Biochemist: The target is a SAV-6107-like HEPN domain-containing protein from Streptomyces.

Target sequence: MPEASPTSTDMGRDVDLALALAQGRPTGPAADEVRKRLRSHIWLLVDPAEEYAKDLADSRARDIATATVDHARGLLRDQGGDPAAMLRLLGKAVYHLMRYASQVQRHGQQQ

Starting nanobody, numbered sequentially like the target: QVQLQESGGGVVGPGGSLRLACAFSGRTVSIHTVAWFRQTPGEERDFVAAISRRGDKTSYGDFVEGRFTITRDNAKNTVNLQMNFLKPEDTADYYCAAVVTSRSSGFAFYWGQGTQVTVSS

The two are predicted to dock like this:
Amino acid sequence: MPEASPTSTDMGRDVDLALALAQGRPTGPAADEVRKRLRSHIWLLVDPAEEYAKDLADSRARDIATATVDHARGLLRDQGGDPAAMLRLLGKAVYHLMRYASQVQRHGQQQ
Amino acid sequence: QVQLQESGGGVVGPGGSLRLACAFSGRTVSIHTVAWFRQTPGEERDFVAAISRRGDKTSYGDFVEGRFTITRDNAKNTVNLQMNFLKPEDTADYYCAAVVTSRSSGFAFYWGQGTQVTVSS
């Protein structure tokens, strides 16, 4: 059995690792594995994150969140570019998608 | 809690077909994205396919190349992966995974135990 019922904490650790690898060692097997895991996290999170974004009442917040989700989807098809930049972009996307997905079931979450 | 159970794995020859099923039980209304991943020993899991909560959006890993189709039946609490034109490199453990959300804790991932697909050698 893989991990039993993993939490958002495991994705958060991968976000932190992506930033560390981007700073120090953005290429090689460890970085390749982290980019792969981050893409997997995005595949899992984009739909619940989009559902949250579309339900935001404030139009500016909704536009920003929708654009963030769309950008994350774009990263899944992007194979080129600077390896350190890709780690940072994937990590940032997962960070935002986690926040959106964590709120899809909440009502009245106003900040 | 949510539980996932895969079935439908087995041994086939090159060019053959298999249909995997992922059955959900427990608090299934909290399930959003369902996905299939595959893993060979010593490697990270590869993304195979994903399907949205309503079943209206699907995505596939590049290596799929049109050979697999993911479908979802929420009335039966199942997701299926139809795999056609199987190649030896498709040999792997196949896992389904689900994103589960809640009002109090955000989200969690649930994984099945896996089902082996072996394309004969």

Structural biologist: Nothing here is measured; every structure and effect on binding is a model's prediction.

Biochemist: Does His32Tyr/Ser59Phe/Arg103Gln/Ala108Ile in the nanobody hold the target more firmly than our starting reference?

Structural biologist: No, far less firmly, by prediction. In the reference, binder His32 hydrogen-bonds to target Glu51, while binder Ser59 and Arg103 rest against target Trp43 and Gln105, respectively. The mutant cannot be placed reliably, so contacts cannot identify a culprit.

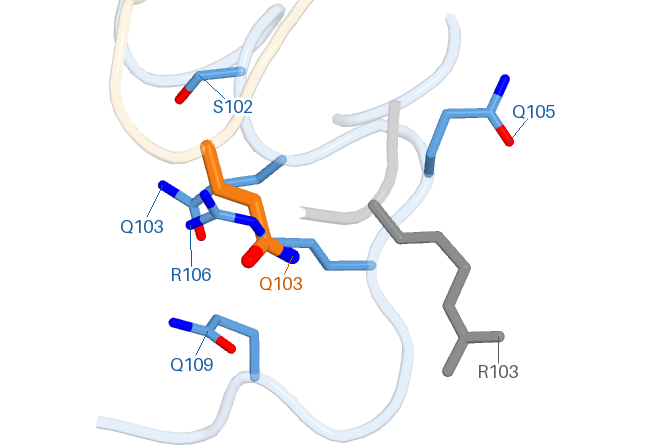
Arg103Gln overlaid on the reference pose, with the old side chain gray, the new orange, and target residues including Gln105 and Arg106 blue. Each close-up shows one of several predicted models, with close polar atoms joined by dashes; the description keeps to bonds found in a majority of the models.

Biochemist: Is Ala97Pro/Val99Phe/Thr101Val worth pursuing?

Structural biologist: Yes, it is predicted to bind better and becomes the reference. In CDR3, Pro97 gains a contact with target Leu44, and Phe99 leaves that leucine for target Pro48, Ala101 and Val104. Val101 loses threonine's hydrogen bond to target Gln105. Added nonpolar packing may outweigh that loss, though no change is isolated.

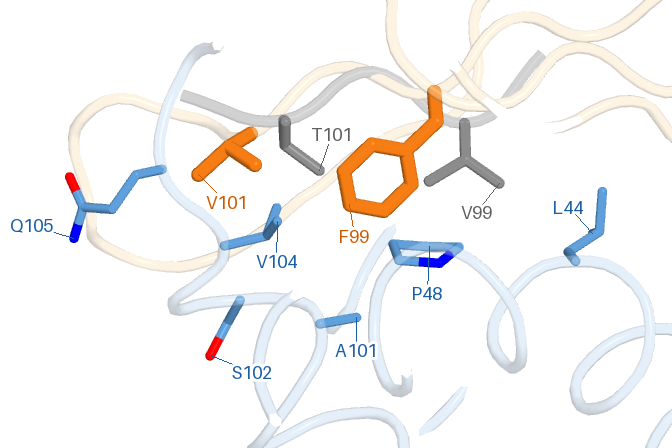
Val99Phe/Thr101Val with target Leu44, Pro48, Val104 and Gln105.

Biochemist: Would you keep Ser30Thr/His32Phe/Pro97Ala/Ser105Glu or drop it?

Structural biologist: Drop it; predicted binding suffers badly, and no dependable pose emerges. Phenylalanine cannot reproduce binder His32's hydrogen bond to target Glu51, and the proline lying against target Leu44 is gone. Either could contribute.

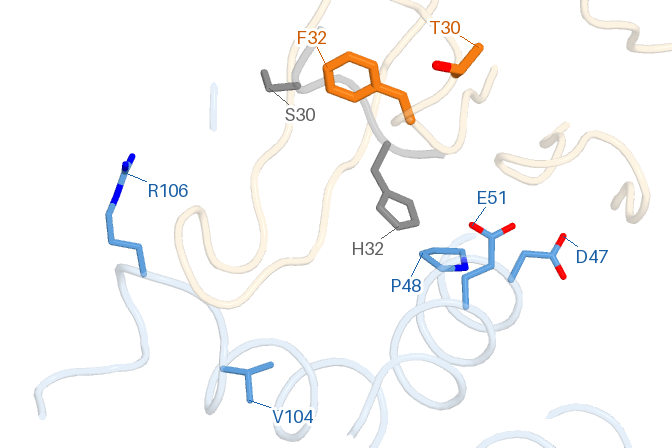
His32Phe/Ser30Thr with target Asp47, Pro48 and Glu51.

Biochemist: I'm curious whether Ser30Ile/His32Phe/Pro97Ala/Val101Thr grips more firmly than the reference.

Structural biologist: No, the computed grip is far weaker, again with an uncertain pose. Both this and the previous mutant replace binder His32 and Pro97, casting suspicion on those changes without separating them.

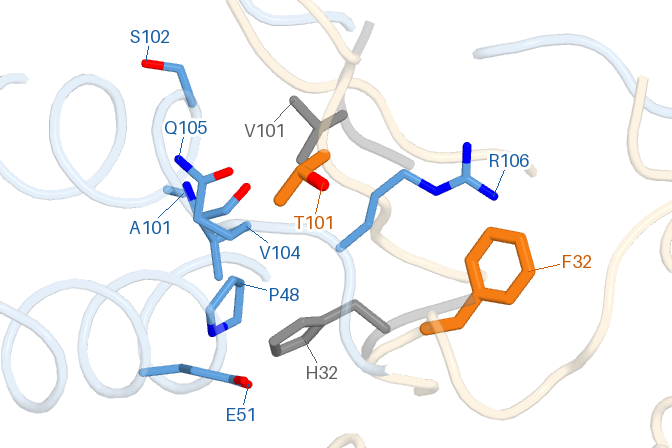
His32Phe/Val101Thr overlaid on the reference pose, with target Pro48, Glu51 and Val104.

Biochemist: Is Ser52His/Ser105Leu/Gly106Gln worth pursuing?

Structural biologist: No, modelled binding is far worse. CDR2's His52 reaches target Glu51. In CDR3, Leu105 meets target Ser102 and Arg106, and Gln106 hydrogen-bonds to target Ser8. But binder His32 loses target Pro48, and framework Phe37 loses target Ser40. The bulkier side chains may unsettle the existing fit.

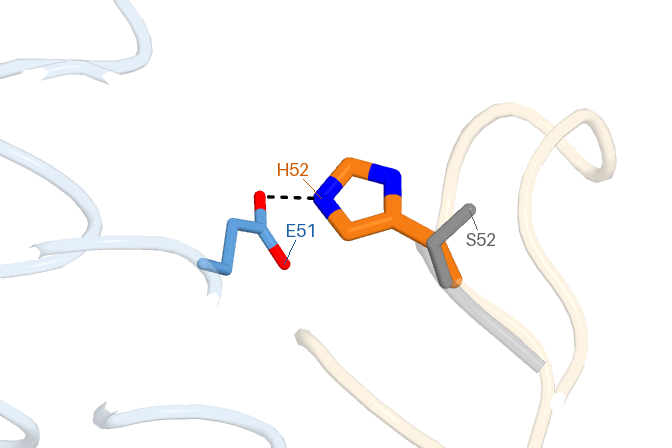
Ser52His with target Glu51, the reference overlaid on the new pose.

Biochemist: Keep or drop Thr33Ile/Phe99Met/Phe107Trp?

Structural biologist: Drop it; predicted binding falls sharply. CDR1's Ile33 gains packing against target Asp47 and Pro48, and CDR3's Trp107 touches more of the surface around target Leu45 and Met98. However, binder Met99 gives up target Ala101 and Val104, and binder Pro97 leaves target Leu44. A larger ring can touch more without necessarily fitting better.

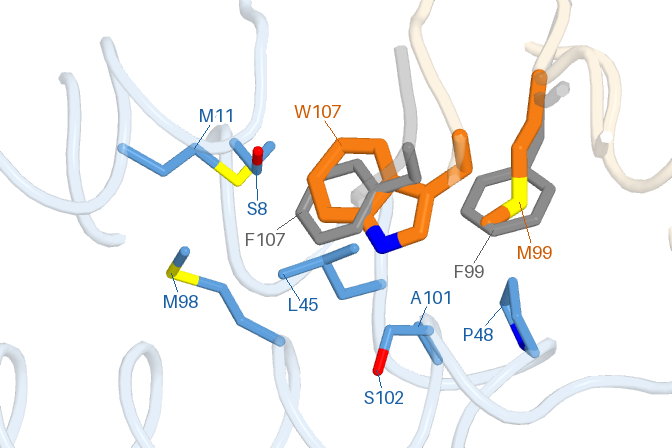
Phe107Trp/Phe99Met with target Met11, Leu45, Pro48 and Met98.

Biochemist: Does Val29Ile/Arg54Lys/Gly106Ala leave the target more firmly bound?

Structural biologist: No, less firmly in the model. These positions make little or no contact before or after. Yet binder His32 loses target Pro48 and Glu51, with binder Thr33 taking over the hydrogen bond, so the cost may be indirect.

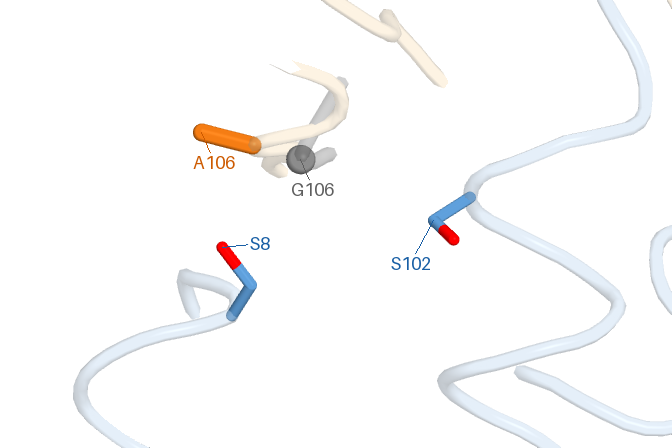
Gly106Ala with target Ser8 and Ser102.

Biochemist: Is Ser52Trp alone worth following up?

Structural biologist: No, it is expected to bind far worse. The small serine only brushes target Asp47. Tryptophan lies against target Glu50 and Glu51, while binder His32 loses its packing there and near the site, at Glu51 and Pro48, suggesting that the ring crowds it.

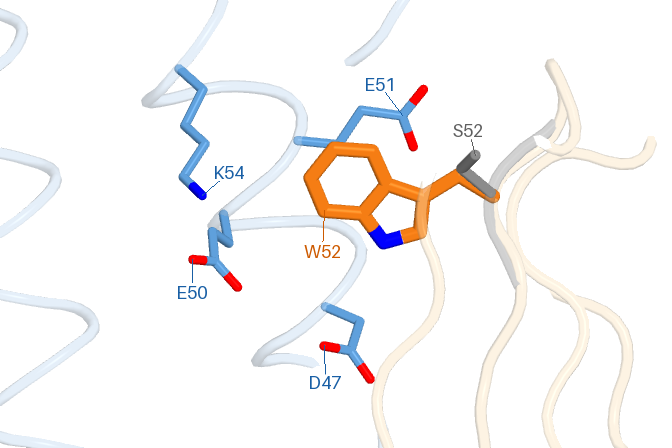
Ser52Trp with target Asp47, Glu50 and Glu51, the reference overlaid on the new pose.

Biochemist: Would you keep Pro97Tyr/Val101Ser/Ser105Gln?

Structural biologist: Drop it; computed binding suffers greatly. Of these CDR3 residues, only Pro97 sits closely against the target in the reference, at Leu44. Tyrosine may be too large there, but without a trustworthy pose that remains a guess.

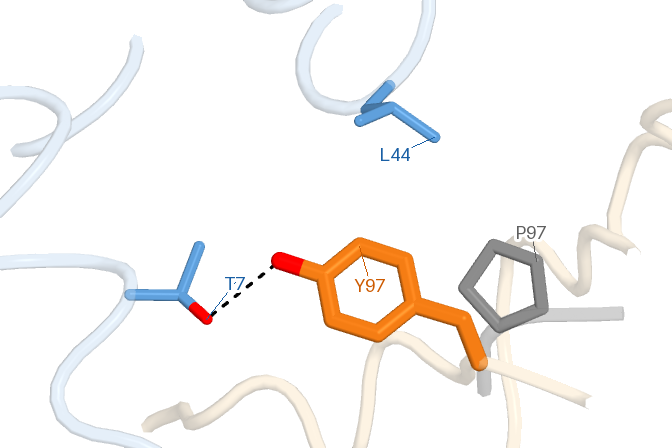
Pro97Tyr with target Thr7 and Leu44.

Biochemist: I'd appreciate your view on whether Val29Ile/Lys57Arg/Tyr110Arg tightens the hold.

Structural biologist: No, the predicted hold loosens. CDR2's Arg57 keeps lysine's salt bridge to target Glu50 but now presses against target Arg73, another positive charge. Binder Arg110 loses tyrosine's faint contacts, and Ile29 stays off the interface. Repulsion is plausible, though not isolated.

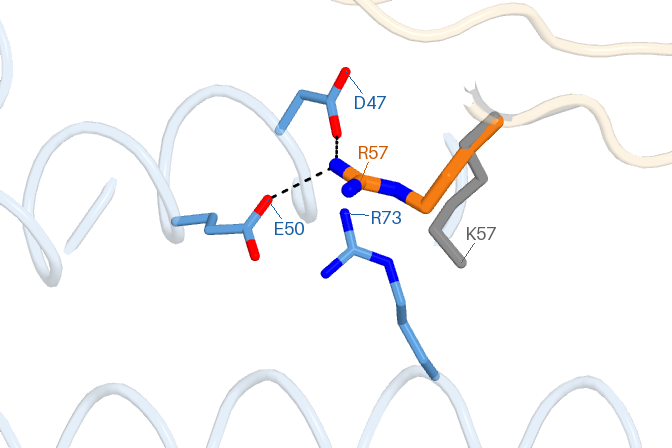
Lys57Arg with target Asp47, Glu50 and Arg73, the reference overlaid on the new pose.

Biochemist: Is Phe109Leu worth pursuing?

Structural biologist: Yes, modelled binding improves, making this the reference. This CDR3 leucine retains target Met11 and Leu44 and adds Thr7, although a backbone hydrogen bond to target Ser5 disappears. A smaller hydrophobic side chain may fit more comfortably beside the target's N-terminal stretch.

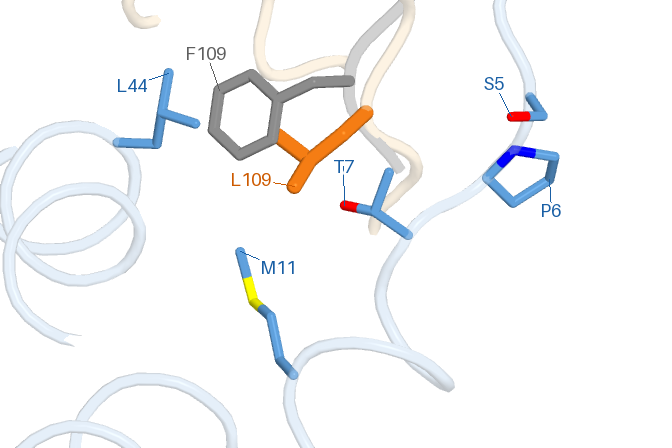
Phe109Leu with target Ser5, Thr7, Met11 and Leu44.

Biochemist: On this reference, would you keep or drop Ser52Trp?

Structural biologist: Drop it; predicted binding again plunges, now without a credible pose. The serine's glancing contact with target Asp47 apparently does not mean there is room for a large ring.

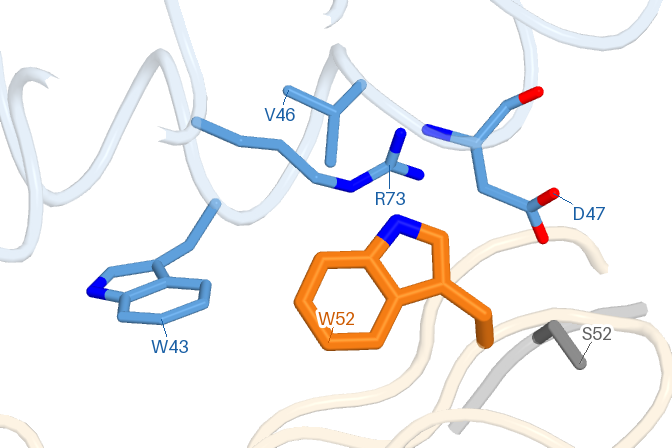
Ser52Trp with target Trp43, Asp47 and Arg73.

Biochemist: Does His32Gln/Phe99Leu/Arg103Gly bind more firmly than the reference?

Structural biologist: No, less firmly by prediction, and the pose moves. Binder Gln32 keeps target Pro48 but lacks the hydrogen bond to Glu51. Binder Leu99 loses target Leu45 and Ala101, and Gly103 gives up packing against target Arg106. Any of these losses could matter.

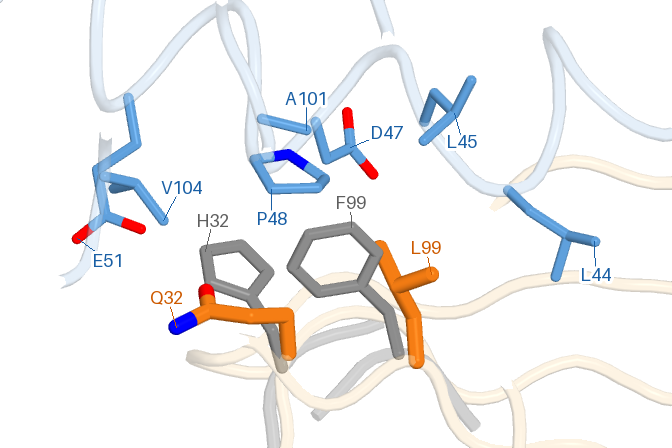
Phe99Leu/His32Gln with target Leu45, Pro48, Glu51 and Ala101.

Biochemist: Is the reversion Phe99Val worth pursuing?

Structural biologist: Not for binding, which is predicted to stay about the same, so the reference stands. Valine trades target Leu45, Pro48 and Ala101 for Leu44. Either nonpolar arrangement seems adequate.

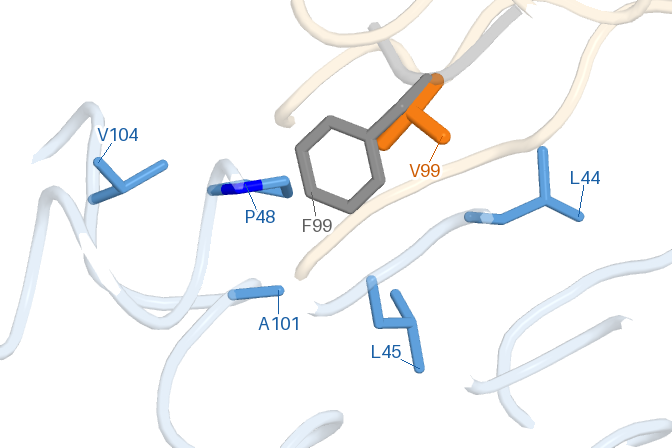
Phe99Val with target Leu44, Leu45, Pro48 and Ala101.

Biochemist: Keep or drop Phe107Ile?

Structural biologist: Drop it; expected binding is far weaker. The phenylalanine nestles among target Met11, Leu45, Ala101 and Ser102. With isoleucine, the binder repositions and forms backbone hydrogen bonds to target Tyr100 and Ser102. These apparently cannot compensate for the ring's fit in that largely hydrophobic patch.

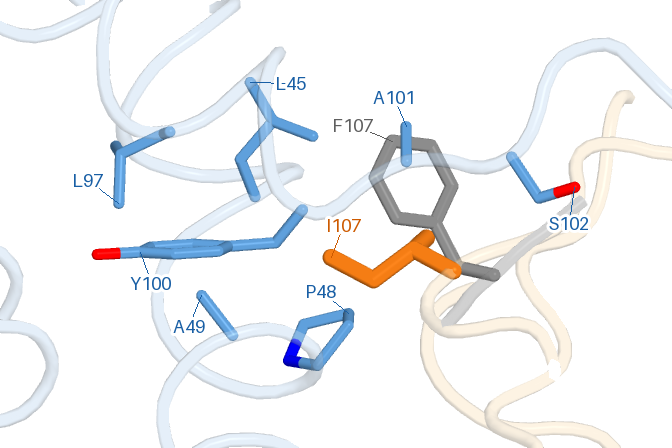
Phe107Ile with target Leu45, Tyr100 and Ser102, the reference overlaid on the new pose.

Biochemist: I'm curious whether His32Phe alone gives a firmer hold.

Structural biologist: No, the computed hold is far weaker, with no reliable placement. This CDR1 histidine contacts target Asp47 and Pro48 and hydrogen-bonds to Glu51. Phenylalanine offers a ring without polar nitrogens, so that bond probably matters on this acidic surface.

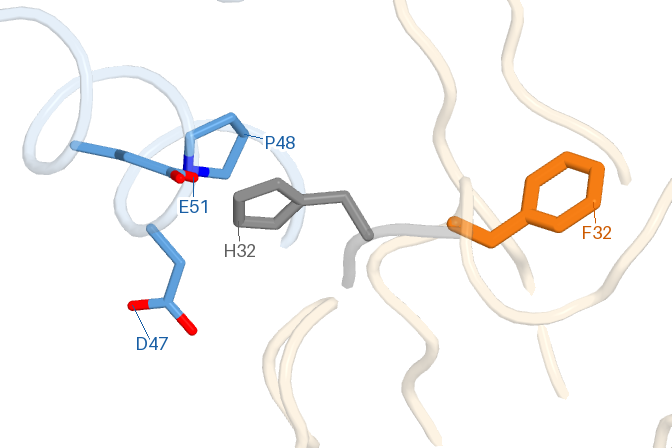
His32Phe with target Asp47, Pro48 and Glu51.

Biochemist: Is Ser59Pro/Phe99Val/Val101Thr/Ala108Ser worth pursuing?

Structural biologist: Yes, it is predicted to bind better and becomes the reference. Binder Pro59 stays against target Trp43, Val99 returns to target Leu44, Thr101 keeps target Val104, and Ser108 makes no lasting contact. Binder Lys57 gains a salt bridge to target Asp47, which binder Ser52 now contacts more closely. That bridge, or proline's nonpolar ring against tryptophan, may help, but the credit cannot be divided.

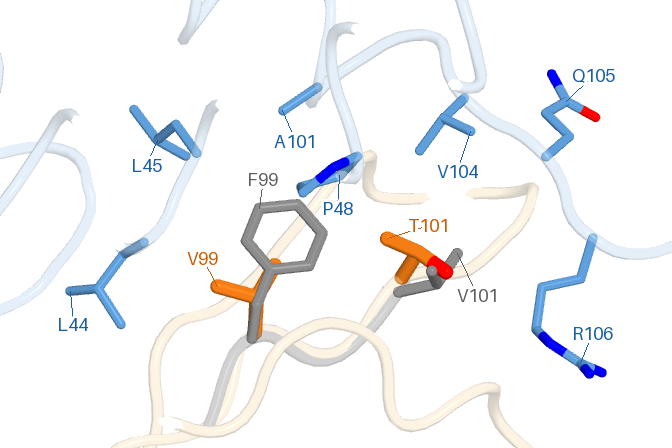
Phe99Val/Val101Thr with target Leu44, Pro48 and Val104.

Biochemist: Would you keep Ser30Pro/Thr33Ser/Ala35Leu/Arg103Tyr?

Structural biologist: Drop it; modelled binding suffers heavily. In CDR1, Pro30 grazes target Gln105, Ser33 trades target Leu44 for Asp47, and Leu35 reaches target Trp43 and Leu44. CDR3's Tyr103 adds target Gln109. Meanwhile, binder Ser52 and Lys57 lose their contacts with target Asp47, which may outweigh the new packing.

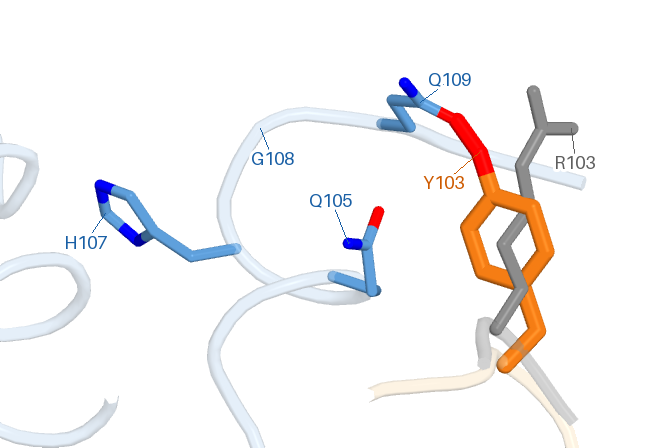
Arg103Tyr with target Gln105 and Gln109.

Biochemist: Which design comes out best overall?

Structural biologist: The one carrying Ser59Pro/Ala97Pro/Ala108Ser/Phe109Leu, with positions 99 and 101 back at their starting residues. It has a confidently modelled interface and is predicted to bind far better than the start.

Its sequence: QVQLQESGGGVVGPGGSLRLACAFSGRTVSIHTVAWFRQTPGEERDFVAAISRRGDKTPYGDFVEGRFTITRDNAKNTVNLQMNFLKPEDTADYYCPAVVTSRSSGFSLYWGQGTQVTVSS

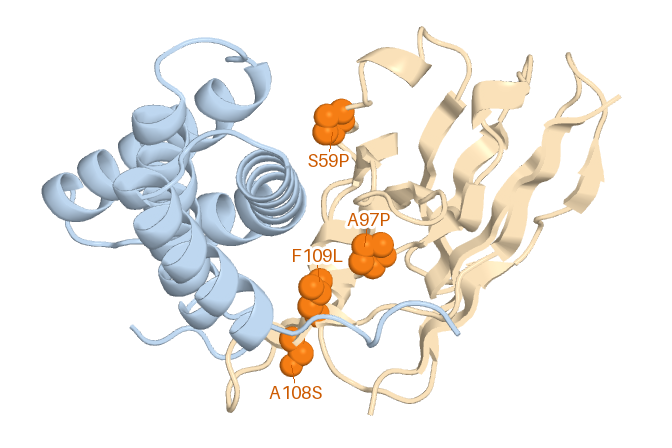
The final complex, with the target pale blue, the binder pale orange, and side chains differing from the start as orange spheres.

Biochemist: What does this target want from a binder?

Structural biologist: The predictions favor a nonpolar center with polar partners around it. Compact Pro97, Val99 and Leu109 join the binder's Thr33 and Phe37 around target Leu44, although phenylalanine also serves at 99. Binder Phe47 and Pro59 cover target Trp43. Binder Phe107 fills the patch formed by target Met11, Leu45 and Met98, where isoleucine fares poorly, as does a combination containing tryptophan.

On the target's acidic stretch, they favor binder His32 hydrogen-bonding to Glu51, a small serine at binder position 52, and binder Lys57 pairing with Asp47 and Glu50. Binder Arg53, Glu44 and Asp46 form salt bridges to target Glu51, Arg37 and Lys36, respectively, though no mutant probes them.

They argue against replacing the binder's His32 or Phe107 or adding bulk at 52, and, more tentatively, against arginine at 57 or tyrosine at 97. Extra contacts alone are no sign of better predicted binding, especially when they come at the expense of these anchors.